An alanine, its side chain a lone methyl group, sits amid the larger residues of a helical surface on the GYD domain protein from Thiodiazotropha. That surface is the target, and the binder is an antibody Fv.

Target sequence: MSMHITLVNFTDQGIRNVKESPDRYEAFKVLAEQMGLTVMGVYYTVGHYDMVVILEGSDEAATAALLKVGSLGNIRTETMRAYSVEGMRKLVENL

Starting design: VH: EVQLVESGGGLVQPGGSLRLSCAASGFTFSSYSMTWVRQAPGKGLEWVSVIYKDGSIYYADSVKGRFTISRHNSKNTLFLQMNSLRAEDTAVYYCARLLGHNVMDVWGQGTTVTVSS VL: DIQMTQSPSSLSASVGDRVTITCRASQSIRFLVNWYQQKPGKAPKLLIFAAAYLQTGAPSRFSGSGSGTDFTLTISSLQPEDFATYYCQQGYDSTSWTFGQGTKLEIK

Predicted complex (target, then binder):
């Protein structure tokens, strides 16, 4: 089980058409689920980033889904591999 | 594997009734909205009815008042009760699973309904 | 009701051709169109959703585009197995879905 935290910025195209963003998210959720990903959370944010998306699934599926949605020209992303507190306990158990 | 199997089709006289069943397997049935789509011989696809997972139900105008969609989640079965059947209801009836609100990602093989004098 | 008009109704093409099928909605449906492929005697099969997303397992030669009222399905290099009937479907009105009348793609 791999967790991904994706920070999203709208491109110029994405922000000019921001009213479509909830529908664009719903379409992404369909794509992600078909690729074996689970969307654990999605939030619109105010500040340097415009959205945060939390994904669970393989590194390959997460990367492919984000490349596909990015190719439509509305977002750019920065993704961080993430670990729960429980996951971190396991990682440090043998240090 | 995800699978949908329709049954209950057959030959029926105008004014008659049939109940179609759609047996689902390979997924958590109660988590998905479901729909019926039909296709008359040599014709295109026509949406019939949808039952969303929140329980809301909608019908095409051509069947409203005559057809009733329902589901039995513990038996993984979708139903279409068809009353007051007409010749124009003759078609292959497909059930389909919805991904999201409108994407029919899995279809059954269809069951044939023939309405004839 | 939102009407979906496909063009052409039928099309003859050769293996290797680039094929374009269009679908026009009677009002804006933003990008909420899905495309289905149906071979004779078989159930329809999802090909494209939300105008441009390729269904998992569908060949990469298929692509979709469009927004508002005008949508296209493109096959970049036609293969023998692509001879089928193609349907667009609007998903914008969650209470009343409509399909285009279909486009039959035949071998020349």
């Amino acid at each position: 089980m791999s967790m991904h935290i994706t920070l999203v910025n709208f491109t110029d195209q994405g922000i000019r058409n921001v009213k479509e963003s909830p529908d664009r998210y719903e379409a992404f959720k369909v794509l992600a689920e078909q690729m074996g990903l689970t969307v654990m959370g999605v939030y619109y944010t105010v500040g340097h980033y415009d959205m945060v998306v939390i994904l669970e699934g393989s590194d390959e599926a997460a990367t492919a889904a984000l490349l596909k949605v990015g190719s439509l020209g509305n977002i750019r992303t920065e993704t961080m591999r993430a670990y729960s507190v429980e996951g971190m306990r396991k990682l440090v158990e043998n240090l | 594997e995800v699978q949908l199997v329709e049954s209950g089709g057959g030959l029926v006289q105008p004014g008659g009734s049939l109940r179609l069943s759609c047996a689902a397997s390979g997924f958590t049935f109660s988590s998905y909205s479901m729909t019926w789509v039909r296709q008359a011989p040599g014709k295109g696809l026509e949406w019939v009815s949808v039952i969303y997972k929140d329980g809301s139900i909608y019908y095409a105008d051509s069947v409203k008042g005559r057809f009733t969609i329902s589901r039995h989640n513990s038996k993984n079965t979708l139903f279409l009760q068809m009353n007051s059947l007409r010749a124009e209801d003759t078609a292959v009836y497909y059930c389909a699973r919805l991904l999201g609100h409108n994407v029919m990602d899995v279809w059954g093989q269809g069951t044939t309904v023939t309405v004839s004098s | 009701d939102i009407q979906m008009t496909q063009s052409p109704s039928s099309l003859s093409a050769s293996v290797g051709d680039r094929v374009t099928i269009t679908c026009r909605a009677s009002q804006s449906i933003r990008f909420l169109v899905n495309w289905y492929q149906q071979k004779p005697g078989k159930a329809p099969k999802l090909l494209i959703f939300a105008a441009a997303y390729l269904q998992t397992g569908a060949p990469s030669r298929f692509s979709g585009s469009g927004s508002g009222t005008d949508f296209t399905l493109t096959i970049s290099s036609l293969q023998p197995e692509d001879f089928a009937t193609y349907y667009c479907q609007q998903g914008y009105d969650s209470t009343s879905w409509t399909f285009g009348q279909g486009t039959k793609l035949e071998i020349k």

H: and L: mark the binder's heavy and light chains, each numbered sequentially, and unprefixed residues belong to the target. Every structure and every effect on binding here comes from computation, not experiment.

The alanine is A27. At the start, L:Y53 in CDR-L2 lies against it and against L31, K68, V69 and L72. Framework residue L:F49 covers V30, L31 and Q34. In CDR-L1, L:F31 rests on E20, D23 and R24, while L:R30 forms a salt bridge with D23. H:L99 in CDR-H3 meets V30 and Q34, and L:Q55 hydrogen-bonds to Q34. Each variant is compared with the working design, the best so far, which begins as this one.

The L:F49Q and L:Y53V variant is seemingly a weaker binder in the model. No reliable pose emerges, so its contacts are unknown. Both original rings covered nonpolar surface, which a polar amide and a short valine may cover less well.

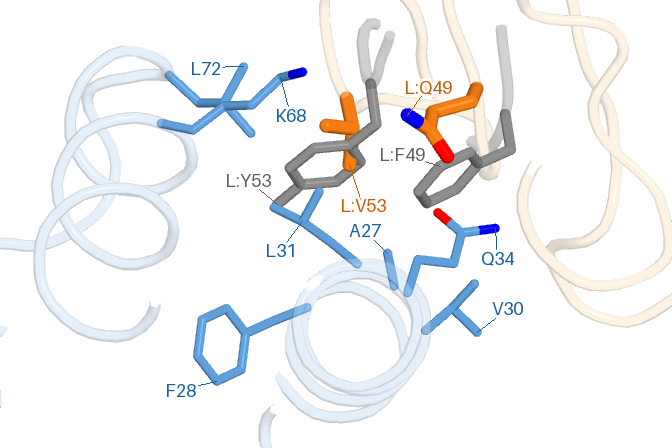
L:Y53V and L:F49Q near A27, V30, L31 and L72, with old side chains gray, new ones orange and target residues blue, as in all the close-ups. The close-ups each come from a single predicted structure, whose polar contacts are dashed; the text counts only contacts that most of the models share.

With L:F31N and L:F49Q, predicted binding goes down. The placement is again uncertain. Amides replace the rings that met E20, D23 and R24 on one side and V30, L31 and Q34 on the other. L:F49Q is common to both losses, but is never tested alone.

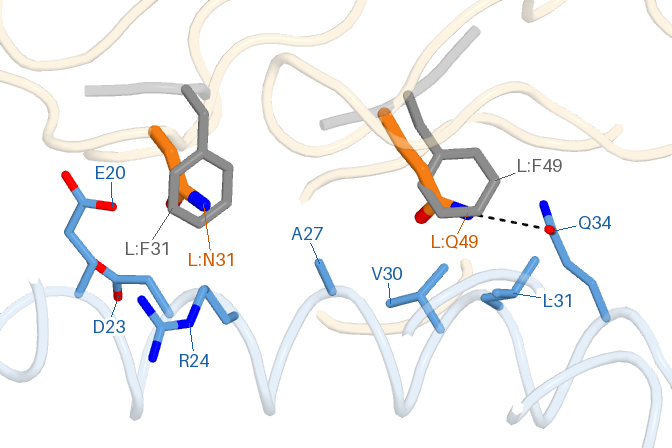
L:F49Q and L:F31N with target residues E20, D23, R24, V30, L31 and Q34.

With H:S31D, the modelled complex seems about as tightly bound. Neither serine nor aspartate at this CDR-H1 position makes lasting contact with the target, so the new charge presumably has little to act on. The starting design stays.

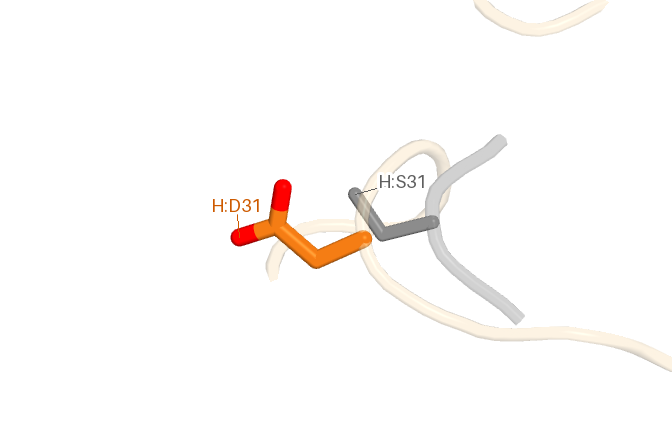
H:S31D, with no target residue close enough to draw.

Predicted binding with L:F31I improves greatly. Isoleucine meets the same E20, D23 and R24, whose side chains have nonpolar carbons beneath their charged tips. The differences lie elsewhere. L:Y53 gains a hydrogen bond to the R24 backbone while leaving L31 and K68, the L:L54 backbone bonds to K68, and L:F49 shifts from Q34 to A27. The compact, branched side chain may let the light chain settle more favorably. This becomes the working design.

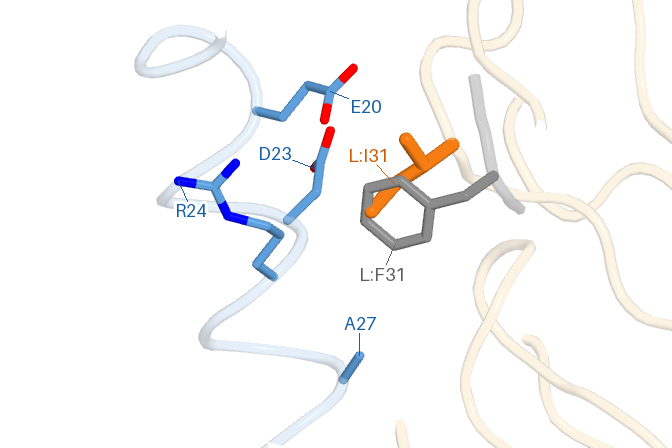
L:F31I beside E20, D23, R24 and A27.

L:Y53I with L:T56Q likely leaves the binder neither tighter nor looser in the model. Isoleucine keeps A27 but gives up V69, L72 and the R24 backbone bond. Meanwhile L:A52 picks up L72, and L:Q56 hydrogen-bonds to K68, which threonine only grazed. Gains may offset losses, and neither change is kept.

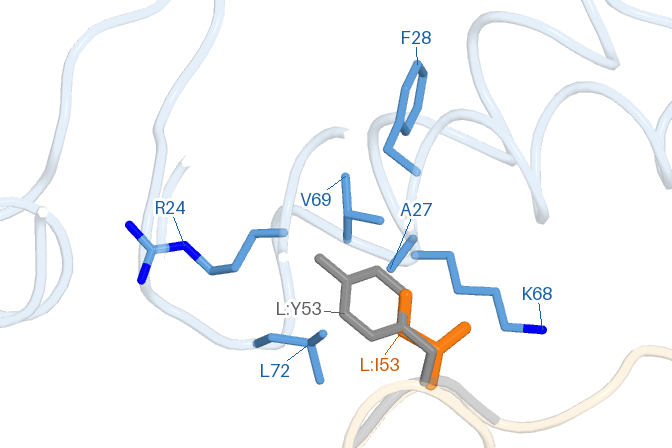
L:Y53I among R24, A27, K68, V69 and L72.

L:L32N with L:Y53W is predicted to impair binding. Tryptophan keeps A27, V69 and L72 and adds F28 and L31, but lacks the R24 bond. In CDR-L1, asparagine only brushes D23, where leucine sat firmly. Either change could be responsible, and the larger ring's wider reach yields no net gain.

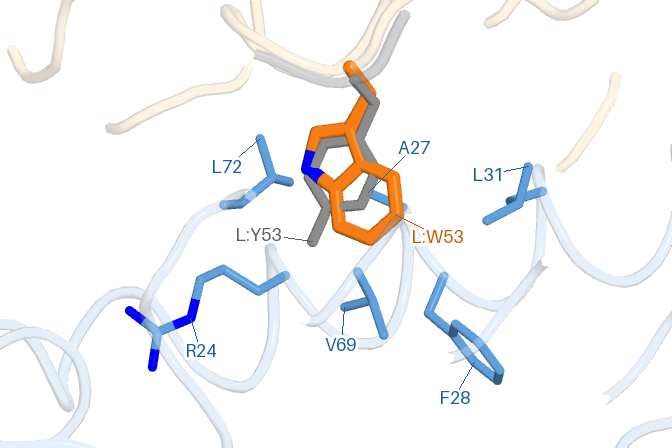
L:Y53W with R24, A27, F28, L31, V69 and L72.

The L:I31P and L:F49L variant models as a much weaker binder. It has no dependable pose to inspect. Proline may distort the loop facing E20, D23 and R24, and leucine offers less surface than the ring did to A27, V30 and L31.

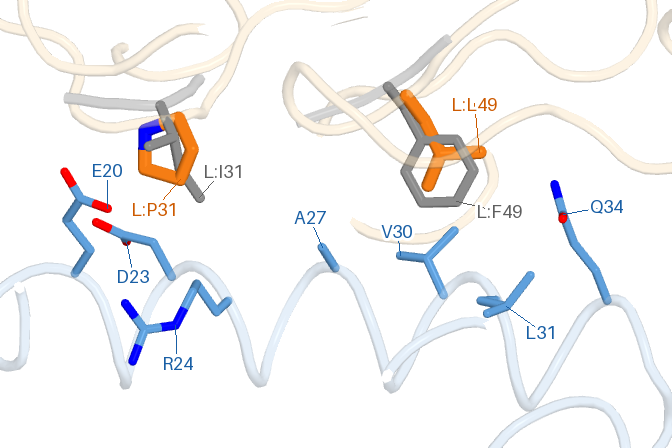
L:F49L and L:I31P with E20, D23, R24, A27, V30 and L31.

For L:Y53A, computed binding is sharply down. Alanine keeps no stable hold on the target, so the R24 bond and the contacts with A27, V69 and L72 all go, and L:F49 loses L31 too. This change stands alone, and it suggests that the position needs enough bulk to reach the nonpolar patch.

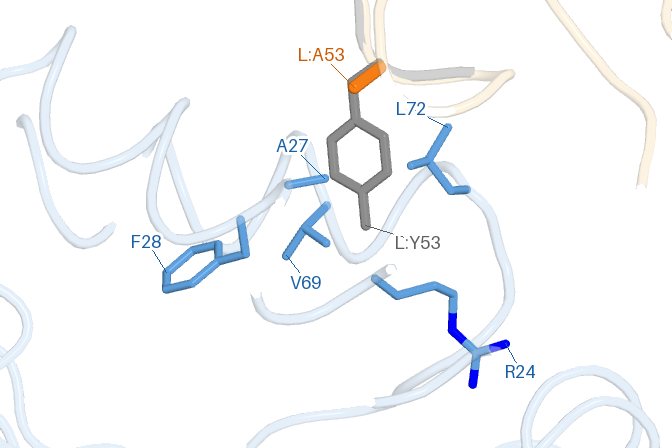
L:Y53A opposite R24, A27, F28, V69 and L72.

With H:L99E and L:I31F, the predicted complex seems far more loosely bound. Its geometry is unresolved. Restoring phenylalanine undoes the earlier gain, which may account for much of the drop. Glutamate also puts a charge where leucine met V30 and Q34, near the acidic E33, but its share is unknown.

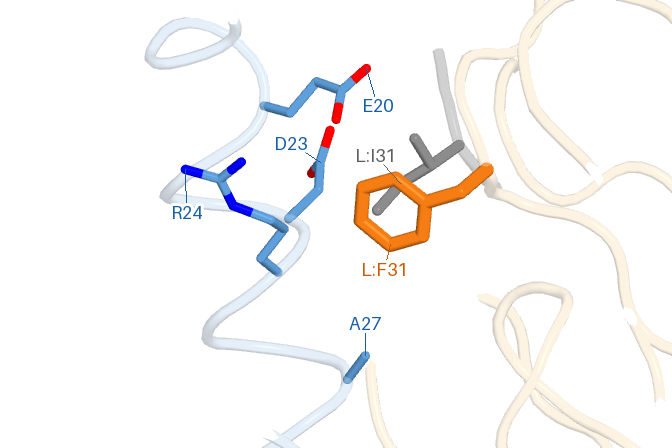
L:I31F next to E20, D23, R24 and A27.

Modelled binding with H:L99Q and H:H101K improves. Glutamine retains leucine's contacts with V30 and Q34 and adds a hydrogen bond to E33, which its neutral amide can donate. Neither histidine nor lysine at H:101 engages the target consistently. The contacts point to glutamine, though a longer-range effect of the lysine's charge cannot be excluded. Both changes join the working design.

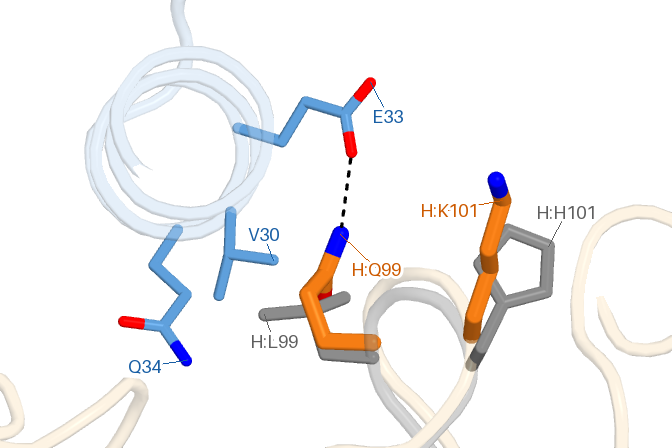
H:L99Q and H:H101K, shown with V30, E33 and Q34.

L:I31S with L:Y53N is expected to make a far looser binder. The model cannot place it with confidence. Small polar groups replace both the isoleucine against E20, D23 and R24 and the ring against A27, V69 and L72, plausibly weakening both anchors at once.

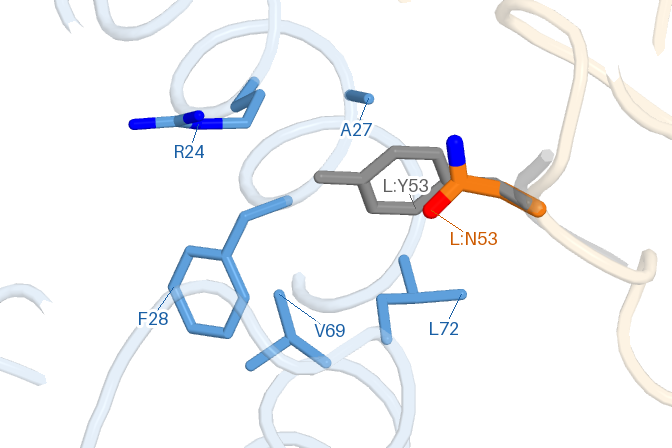
L:Y53N with R24, A27, F28, V69 and L72.

H:D105Q with L:I31L probably impairs binding, by the prediction. Leucine keeps E20 and D23 but misses R24, hinting that shape matters even between isomers. In CDR-H3, glutamine lies against Q34, which aspartate only skimmed. L:T56 gains a hydrogen bond to Q34, while H:Q99 loses its contact there. The cost could come from either site.

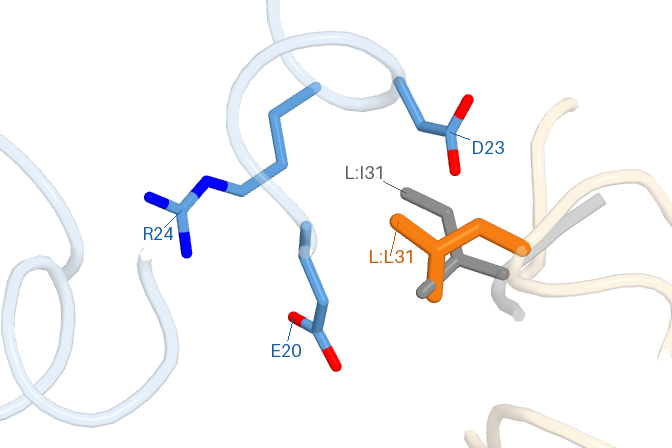
L:I31L facing E20, D23 and R24.

The L:L32F and L:F49Y variant is seemingly a weaker binder when modelled. Phenylalanine meets D23 just as leucine did. Tyrosine keeps V30 and L31 but loses A27, which L:A50 now touches. These modest shifts do not clearly explain the decline.

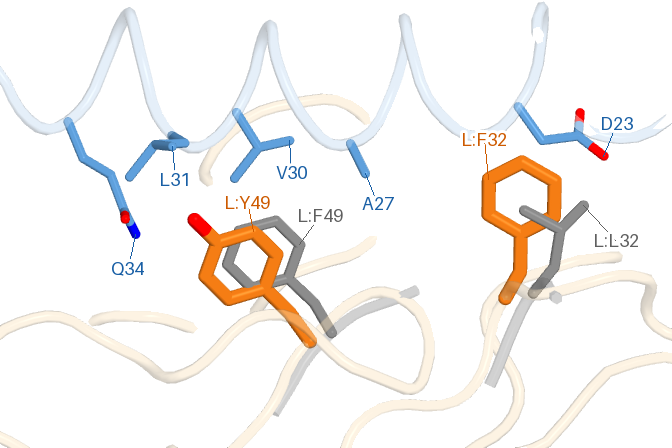
L:F49Y and L:L32F with D23, A27, V30, L31 and Q34.

With H:D105R and L:L32W, predicted binding is down. Tryptophan hydrogen-bonds to D23 and extends to E26 and A27, arginine settles against Q34, and L:Y53 gains F28 and L31. However, H:V103 loses V30 and L:F49 loses A27. The bulkier residues may be displacing contacts worth more than those they add.

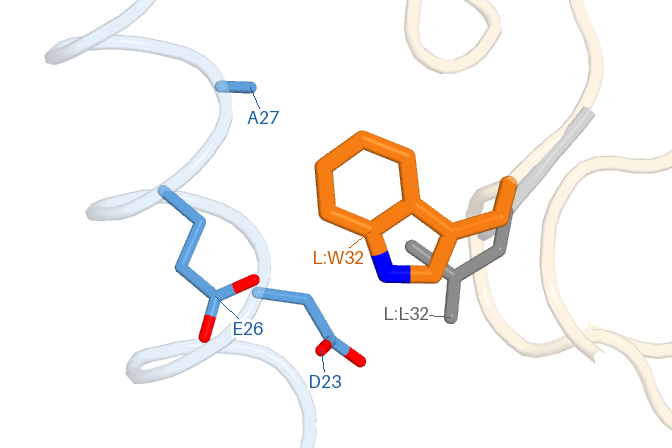
L:L32W alongside D23, E26 and A27.

With L:F49Y and L:Y53F, the computed complex seems more tightly bound. In effect, a hydroxyl moves from one ring to the other. L:F53 keeps A27, V69 and L72 without the R24 bond, so that bond appears dispensable. L:Y49 releases L31 but holds V30 and, unlike in its pairing with L:L32F, A27. A purely nonpolar ring may suit the V69 and L72 patch, though neither change is isolated. Both enter the working design.

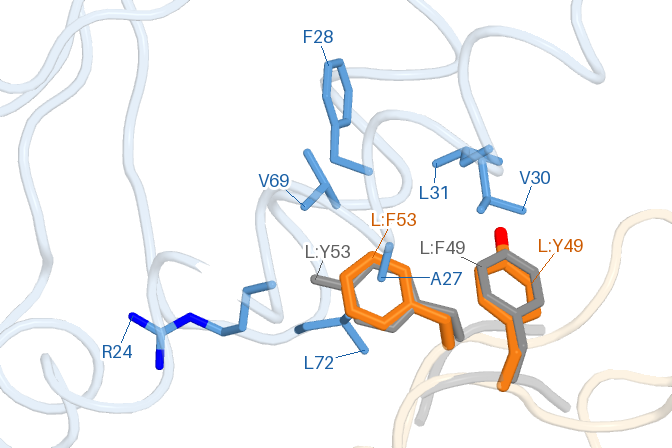
L:Y53F and L:F49Y around R24, A27, V30, L31, V69 and L72.

Predicted binding with L:Y49W and L:F53Y worsens greatly. Tryptophan adds L31 to A27 and V30, while the restored tyrosine trades V69 for L31 and does not recover its R24 bond. H:Q99 swaps its E33 hydrogen bond for one to Q34, though it no longer nestles against that residue, and H:D105 loses a hydrogen bond to Q34. The larger rings may shift the fit as far away as the heavy chain. Neither change is kept.

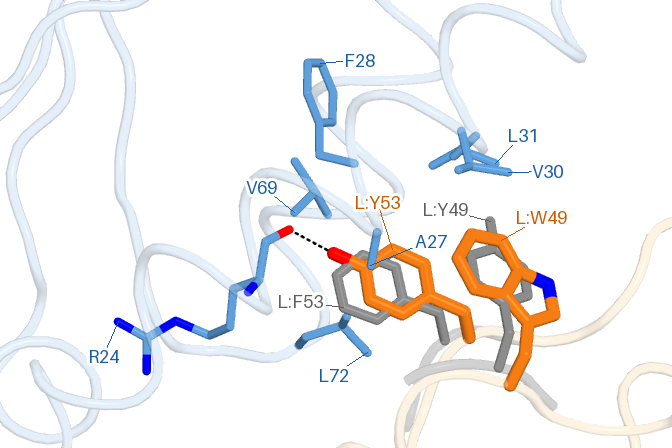
L:F53Y and L:Y49W with A27, V30, L31, V69 and L72.

The best design overall carries H:L99Q, H:H101K, L:F31I, L:F49Y and L:Y53F. It is predicted to bind far better than the starting design, with a confidently modelled interface.

Final design: VH: EVQLVESGGGLVQPGGSLRLSCAASGFTFSSYSMTWVRQAPGKGLEWVSVIYKDGSIYYADSVKGRFTISRHNSKNTLFLQMNSLRAEDTAVYYCARLQGKNVMDVWGQGTTVTVSS VL: DIQMTQSPSSLSASVGDRVTITCRASQSIRILVNWYQQKPGKAPKLLIYAAAFLQTGAPSRFSGSGSGTDFTLTISSLQPEDFATYYCQQGYDSTSWTFGQGTKLEIK

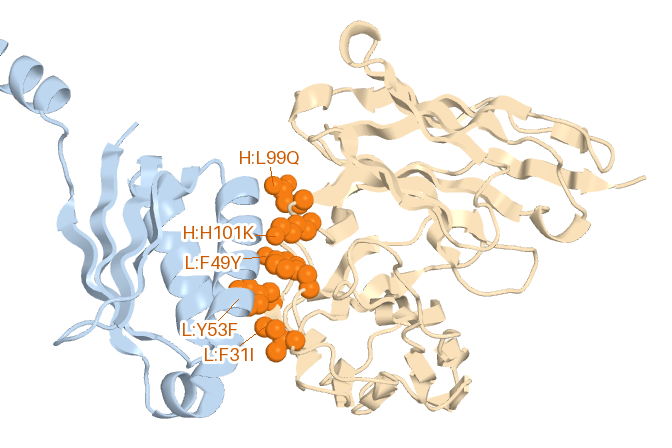
The whole final complex, with the target pale blue, the binder pale orange and side chains that differ from the start as orange spheres.

For this target, the predictions favor well-fitted nonpolar side chains at the center and polar partners at the edges. L:31 does best with isoleucine against E20, D23 and R24, the one gain traced to a single change. L:53 needs nonpolar bulk over A27, V69 and L72, and the best pairing puts phenylalanine there with tyrosine at L:49 over A27 and V30. At H:99, glutamine suits the boundary where V30 meets E33 and Q34, although it arrived together with H:K101. Around these, the final model has H:V103 on V30, L:L32 and the L:R30 salt bridge at D23, and hydrogen bonds from L:S67 to E20 and from L:Q55 and H:D105 to Q34.

The clearest things to avoid are alanine at L:53 and phenylalanine at L:31. On the weaker evidence of paired changes, the predictions also disfavor small polar residues at those positions, proline or leucine at L:31, glutamine or leucine at L:49, glutamate at H:99, and replacing L:L32 or H:D105. Every variant containing a new tryptophan touches more of the target at that position and is still predicted to bind less well, so choose side chains for fit before size.